# Side-chain replacements in a nanobody directed at a bacterial cold-shock domain protein

Target, a bacterial CSD domain-containing protein: MAKMTGTVKWFSARRGYGFISDETEKDYFVHFSEIQTEGFRTLKPGQQVTFEAAEDEQGRELAKEVYPEDAVAEEEELGTSEAGL

Starting nanobody (VHH): QVQLVESGGGLVQAGGSLRLSCAASRRGYILIEMAWFRQAPGKEREFVAKIEWIIGSTTYGDSVKGRFTISRDKGKNTVYLQMDSLKPEDTAVYYCAAEAIPYGARSPDATLYWGQGTQVTVSS

Backbone model:
Amino acid sequence: MAKMTGTVKWFSARRGYGFISDETEKDYFVHFSEIQTEGFRTLKPGQQVTFEAAEDEQGRELAKEVYPEDAVAEEEELGTSEAGL
Amino acid sequence: QVQLVESGGGLVQAGGSLRLSCAASRRGYILIEMAWFRQAPGKEREFVAKIEWIIGSTTYGDSVKGRFTISRDKGKNTVYLQMDSLKPEDTAVYYCAAEAIPYGARSPDATLYWGQGTQVTVSS
Repeated sequence: MAKMTGTVKWFSARRGYGFISDETEKDYFVHFSEIQTEGFRTLKPGQQVTFEAAEDEQGRELAKEVYPEDAVAEEEELGTSEAGL
Repeated sequence: QVQLVESGGGLVQAGGSLRLSCAASRRGYILIEMAWFRQAPGKEREFVAKIEWIIGSTTYGDSVKGRFTISRDKGKNTVYLQMDSLKPEDTAVYYCAAEAIPYGARSPDATLYWGQGTQVTVSS
């Protein structure tokens, strides 16, 4: 699958899932197990990511191999304060 | 919206086995979790088993552990309940339930959907 760039629409750390939108506003479901970070696997609204677009067995759009462009870590206050979204 | 159809219920002697199926149809959603519940006459609906759809983690009610097995076939969008070593107290209407979230959702709140139920009767 080709790599894509997208923006996190929302992600619930409590529920373990969310959606990523591409530039055409198409939504891709993301499960926490696909988030490629060393620490706690979560995403923030408006966060830019790269991912592989995929489909499940029913043809539903999924995001796999999700890499945050500015990796999420305990020093969140360093890199994301005014991004918004 | 999810539409759920159960099948496989029936009459069986104690000690026997049955396999229930529940197919989730329609499109535009991601399944998060599917589950089986049951309700005997005059009793509250009781949790039986659930399977997290993406990872496949399973959880069982205490009264069925070791006897019932929940499984899924993602290709058929279907959950199963294998019921072994059946007892008369397993007699109930068995309901399929699904937690799903639609594409385009603006919040993490998933919706719970229910099937019509299938009768299981275990004779002694």

The site spans the target's strands, which present aromatic W10, Y17, F19, F29 and H31, bordered by polar residues including R15, Q58 and R60. In the starting nanobody, CDR1 lies against target Y17, F29 and R60, CDR2 against target F29 and H31, and CDR3 against target W10, Y17 and F19. Numbering is sequential along each chain and follows no antibody scheme.

None of these nanobodies has been made or assayed; structures and binding effects alike are predictions. Each variant is built from and compared with the baseline, the best design so far.

## 1. G28T, Y29M, I54Y and I101L

Given G28T, Y29M, I54Y and I101L, the variant is expected to surpass the starting design in binding the target. In CDR2, I54 rests on target F29 and H31, whereas Y54 contacts H31 and hydrogen-bonds to target E34. Binder E52 also gains a hydrogen bond to target H31. In CDR1, T28 makes no steady contact and M29 keeps the backbone bond to target R60, while L101 in CDR3 retains its aromatic partners. Tyrosine's reach and hydroxyl plausibly help, although no replacement is isolated. All four enter the baseline.

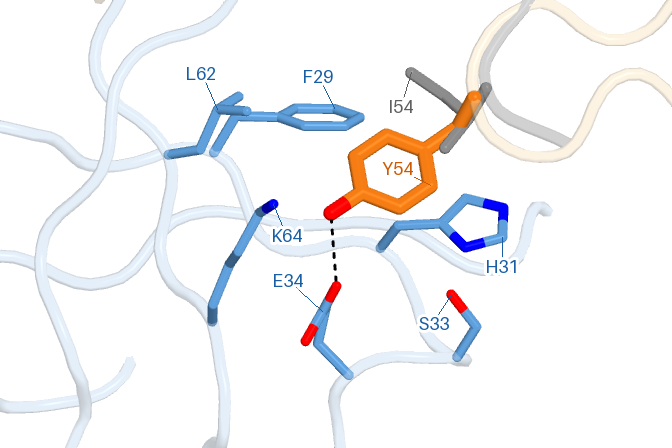
Binder I54Y near target F29, H31 and E34, with the old side chain gray, the new one orange and target residues blue. Here and below, any dashes link polar atoms that lie close in one sampled model; the text goes by what most predictions agree on, which may be fewer bonds.

## 2. I55A and S107N

Against the baseline, I55A with S107N is predicted to leave the nanobody a poorer binder. Shortening residue 55 in CDR2 removes most of its packing against target H31, and binder E52 and Y54 lose their hydrogen bonds to target H31 and E34. CDR3 residue 107 only grazes target W10 in either form. A loosened CDR2 may explain the decline, despite added contacts with target R60.

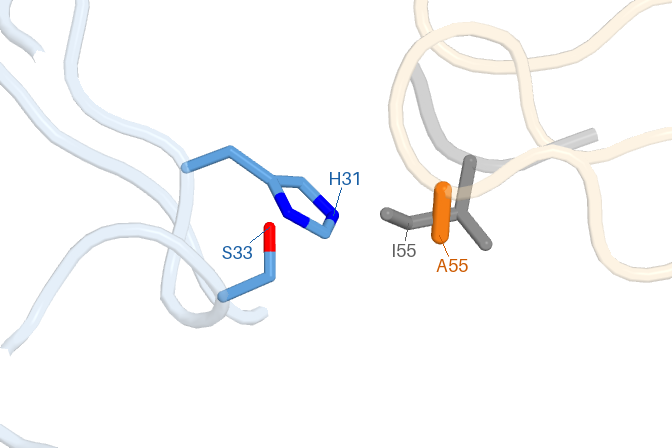
Binder I55A beside target H31 and S33.

## 3. E52D and I55A

The E52D and I55A variant shows poorer predicted binding. Both replacements shorten CDR2 side chains facing target H31: aspartate keeps the charge but loses the hydrogen bond, and alanine gives up most of the packing. Binder L101 and Y103 also lose contact with target W10 and R60, respectively, so the cost may extend into CDR3. The baseline stands.

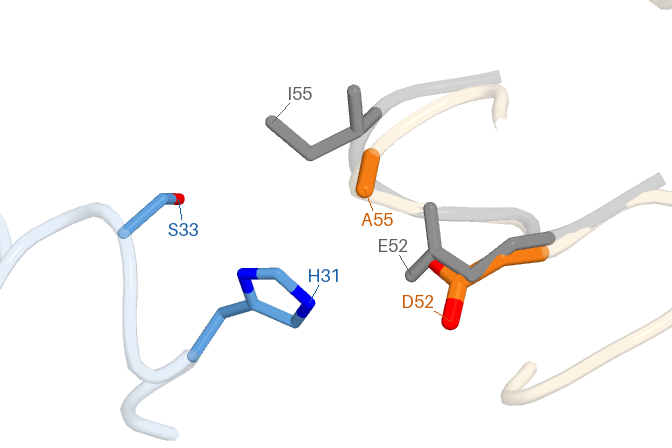
Binder E52D and I55A beside target H31 and S33.

## 4. E99Q and A105F

Given E99Q and A105F, the variant is expected to fall far short of the baseline in binding. In the baseline CDR3, E99 forms a salt bridge with target R15, and the A105 backbone hydrogen-bonds to target W10. The variant cannot be placed reliably, so its contacts are unknown. Loss of the charge pair and crowding by phenylalanine are both possible causes.

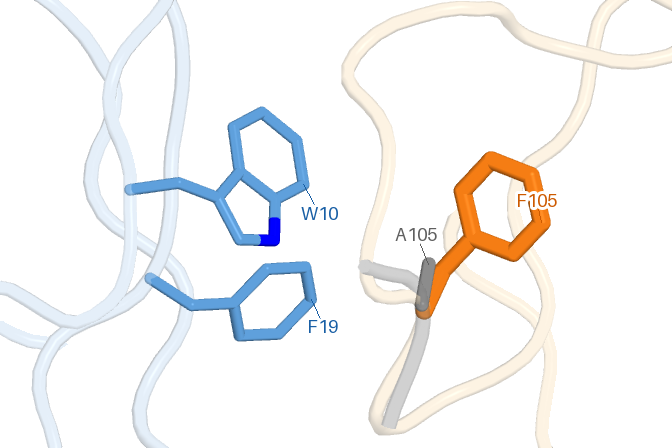
Binder A105F near target W10 and F19.

## 5. L31Q, I32L, Y54K and L101H

Against the baseline, L31Q, I32L, Y54K and L101H are predicted to make a much poorer binder. No dependable bound arrangement emerges. In the baseline, L31 skims target R60, I32 and L101 cover the target's aromatic rings, and Y54 engages target H31 and E34. Putting a polar histidine against target W10, Y17 and F19 may be costly, but changes across all three CDRs prevent a firm assignment.

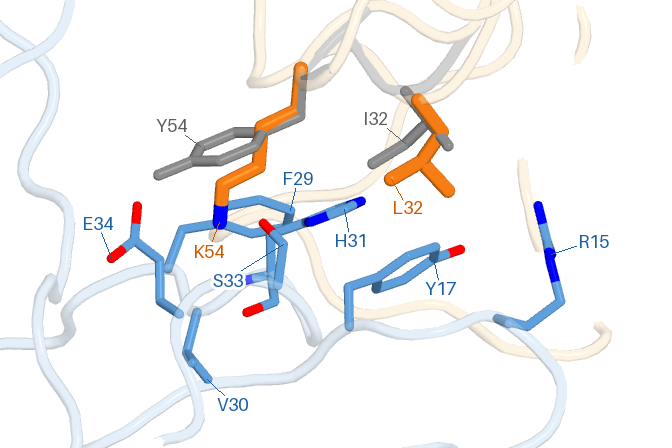
Binder Y54K and I32L, laid onto the earlier design's pose, near target Y17, F29, H31 and E34.

## 6. I30W and S107L

The I30W and S107L variant shows much poorer computed binding. In CDR1, W30 keeps isoleucine's contacts with target F19 and F29 and extends to D56, R60, E61 and L62. In CDR3, L107 settles against target W10 and R15. However, binder Y103 loses its packing with target F19, D27 and R60. The indole may compete with Y103 for space, illustrating how a larger side chain can add contacts at a neighbor's expense.

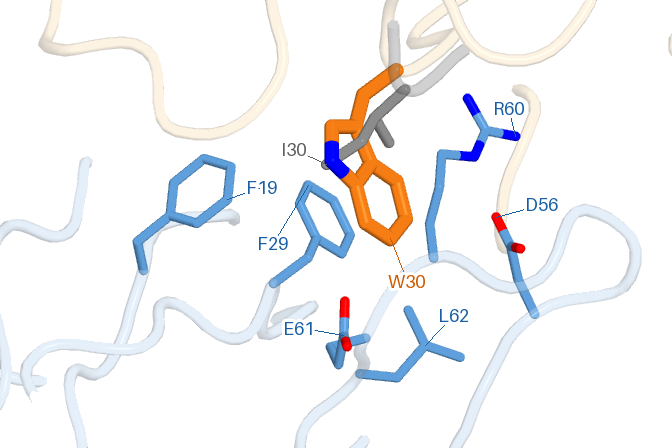
Binder I30W among target F19, F29, D56, R60, E61 and L62.

## 7. M29Y and Y54I

Given M29Y and Y54I, both reversions to the starting sequence, the variant is expected to bind less well than the baseline. Binder residue 29 keeps its backbone bond to target R60. Binder I54 still touches target H31 but loses E34, and binder E52 loses its bond to H31. This pattern suggests that tyrosine at 54 matters, although an effect of residue 29 remains possible.

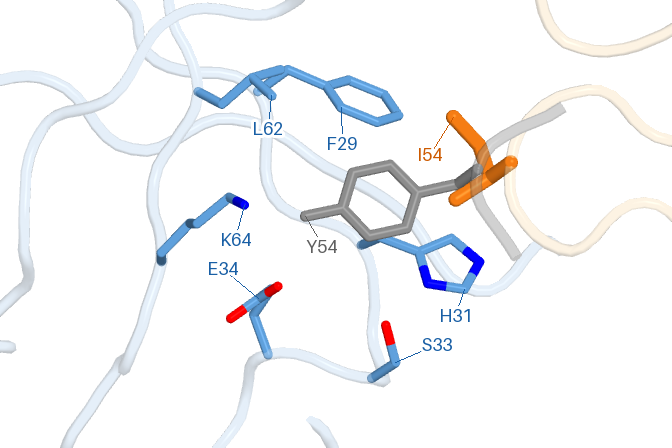
Binder Y54I near target F29, H31 and E34.

## 8. L101W and P108K

Against the baseline, L101W with P108K is predicted to weaken binding greatly. The variant has no trustworthy placement on the target. In the baseline CDR3, L101 fits against target W10, Y17 and F19, while P108 lies against target W10, S12 and R15 and makes backbone bonds to R15 and Y17. Tryptophan may overfill the space, and lysine both removes proline's rigidity and brings positive charge near target R15.

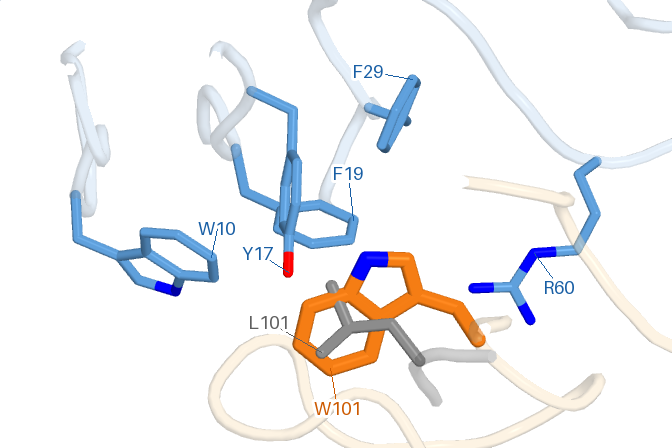
Binder L101W among target W10, Y17, F19 and F29.

## 9. Y54T and S107W

The Y54T and S107W variant shows much poorer modelled binding. Binder T54 retains contact with target H31 but not E34, suggesting that a hydroxyl on a short side chain cannot substitute for tyrosine's. Despite its size, binder W107 hardly meets target W10. Neighboring P108 loses its packing with target R15, and framework K74 loses its backbone bond to target Q58. Either replacement could be responsible.

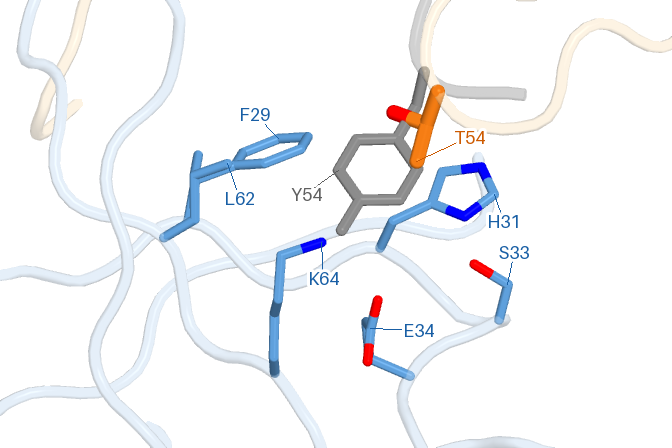
Binder Y54T near target F29, H31 and E34.

## 10. L31Q and P108Q

Given L31Q and P108Q, the variant is expected to bind far less well than the baseline. Both glutamines add hydrogen bonds, binder Q31 to target R60 and binder Q108 to target S12. Residue 108, however, loses its packing and backbone bond with target R15. Proline may hold CDR3 in a shape that the new polar contacts cannot compensate for losing.

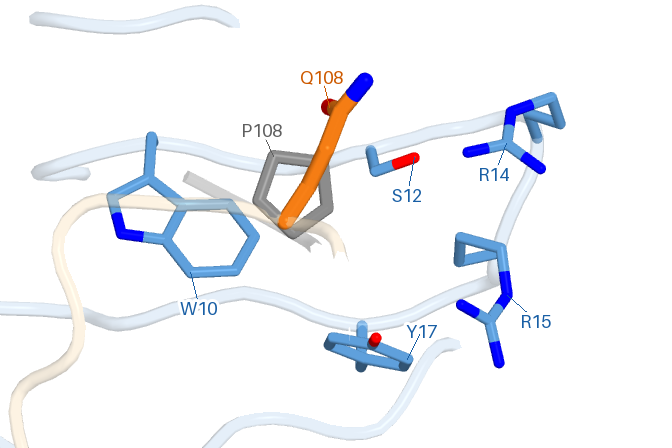
Binder P108Q near target W10, S12, R15 and Y17.

## 11. I32L, E52D, Y54I and R106K

Against the baseline, I32L, E52D, Y54I and R106K are predicted to yield a poorer binder. Binder L32 still covers target Y17 and F29, and binder residue 106 stays marginal to target W10. The clearer changes lie in CDR2, where D52 loses target H31 and I54 trades target E34 for F29. Those lost hydrogen bonds may outweigh a new one between binder Y103 and target E61.

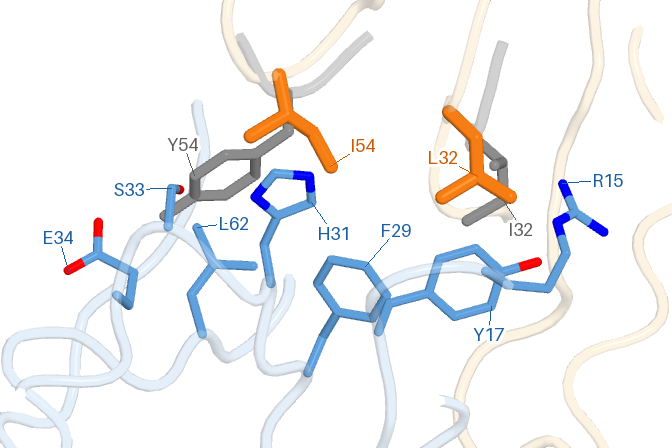
Binder Y54I and I32L near target Y17, F29, H31 and E34.

## 12. R26M and I55A

The R26M and I55A variant shows better predicted binding. In CDR1, residue 26 gives up packing with target Q58 for a glancing contact with R60, while binder A55 largely releases target H31. Binder Y54 leaves H31, packs against target F29 and hydrogen-bonds to target D56. Binder I30 exchanges target F19 for R60, and binder E52 loses its bond to H31.

The gain may come from this rearrangement. Because I55A also appears in variants 2 and 3, its value seems to depend on context. Both replacements join the baseline.

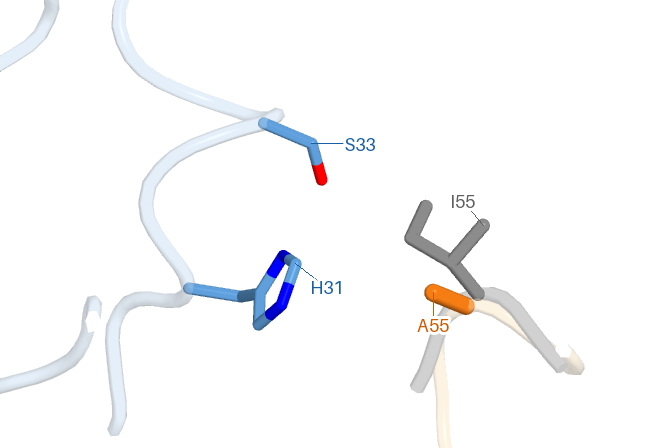
Binder I55A beside target H31 and S33.

## 13. L31I and S107N

Given L31I and S107N, the variant is expected to fall far below the new baseline in binding. Before and after, binder residues 31 and 107 only brush target R60 and W10, respectively, so their own contacts do not explain the result. The losses occur elsewhere: binder Y54 loses packing with target D56 and a hydrogen bond to R60, and framework K74 no longer rests against target E57.

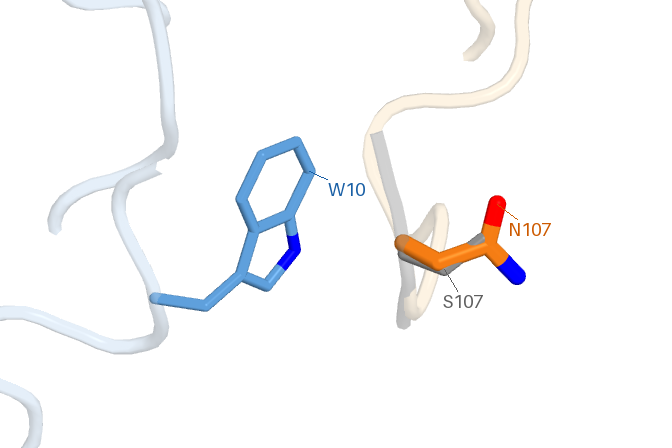
Binder S107N beside target W10.

## 14. L31I and E52D

Against the baseline, L31I with E52D is predicted to leave a much poorer binder. Binder I31 has no persistent target contact, and D52 gains only a faint one with target H31. Binder Y54 returns to H31, and the same Y54 and K74 contacts disappear as in variant 13. The repetition suggests that this baseline relies on the target's edge around D56, E57 and R60.

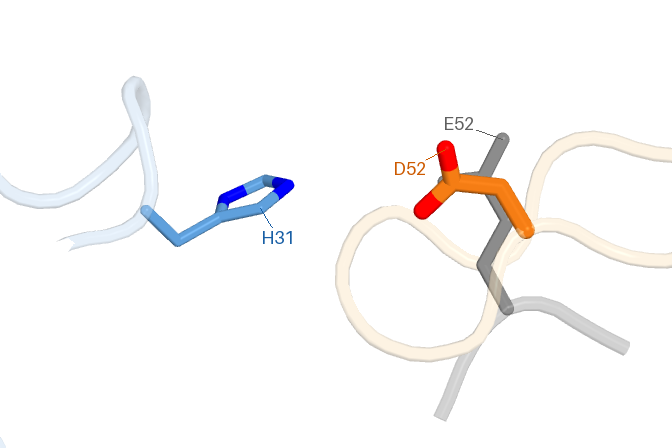
Binder E52D beside target H31.

## 15. L31I and A100F

The L31I and A100F variant shows better computed binding. Binder I31 now packs against target R60, and binder R27 gains packing and a hydrogen bond with target Q58, plus a backbone bond to R60. In exchange, binder Y54 loses its bond to R60 and K74 its salt bridge with target E57. CDR3 residue 100 makes no steady target contact in either form. Since L31I fares poorly with other partners, F100 may help indirectly by shaping the loops. Both replacements are carried forward.

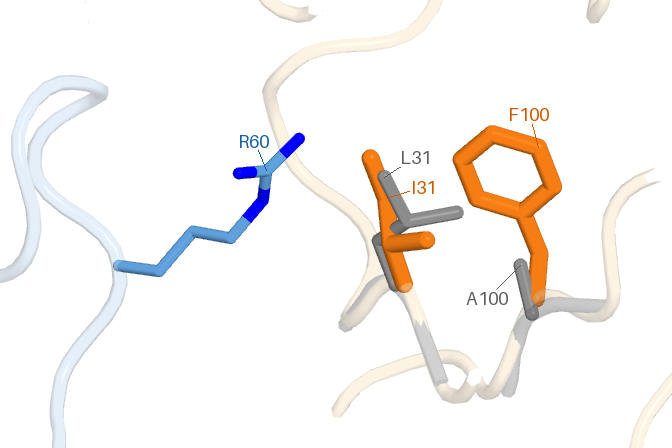
Binder L31I and A100F with target R60.

## 16. A105Y and S107Y

Given A105Y and S107Y, the variant is expected to fall far short of the baseline in binding. In CDR3, Y105 keeps the backbone bond to target W10, and residue 107 still scarcely reaches that ring. Binder L101 gains target F29 and binder G104 a backbone bond to target K9, but P108 loses its packing with target R15 and its backbone bond to Y17. The added bulk may shift the loop. Neither replacement is kept.

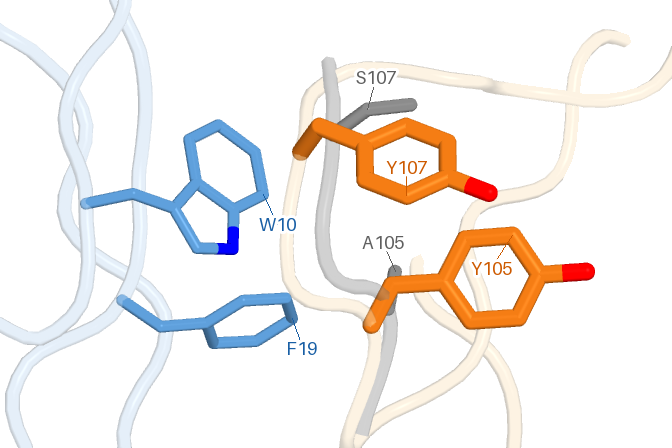
Binder A105Y and S107Y near target W10 and F19.

## The resulting design and what the predictions favor

Variant 15 is the best overall and is predicted to bind far better than the starting nanobody, with a confidently modelled interface. It carries R26M, G28T, Y29M, L31I, I54Y, I55A, A100F and I101L.

Final sequence: QVQLVESGGGLVQAGGSLRLSCAASMRTMIIIEMAWFRQAPGKEREFVAKIEWYAGSTTYGDSVKGRFTISRDKGKNTVYLQMDSLKPEDTAVYYCAAEFLPYGARSPDATLYWGQGTQVTVSS

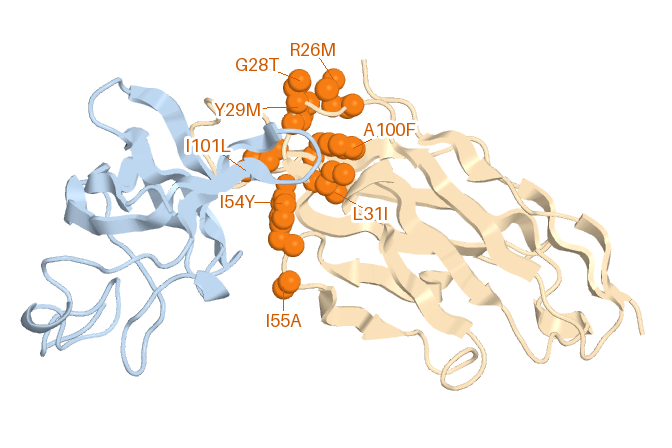
The final complex, with the target pale blue, the binder pale orange and side chains that differ from the start as orange spheres.

The predictions favor medium-sized aliphatic side chains at binder positions 30, 32 and 101 over the target's aromatic face, with binder Y103 spanning target F19, D27, R60 and E61. Near target W10 and R15, they favor an acidic residue at binder position 99, small residues at 105 and 107, and proline at 108. In CDR2 they favor tyrosine at 54, which can pack against target F29 while hydrogen-bonding to D56. Target Q58 and R60 are held by CDR1 and framework backbone bonds, supported by the binder's R27, I31 and N77 side chains.

The predictions disfavor variants with tryptophan at binder positions 30 or 101, bulk at 105 or 107, aspartate at 52, or loss of Y54, E99 or P108. These preferences are inferred from combined replacements, so I55A is best kept with R26M, and L31I with A100F.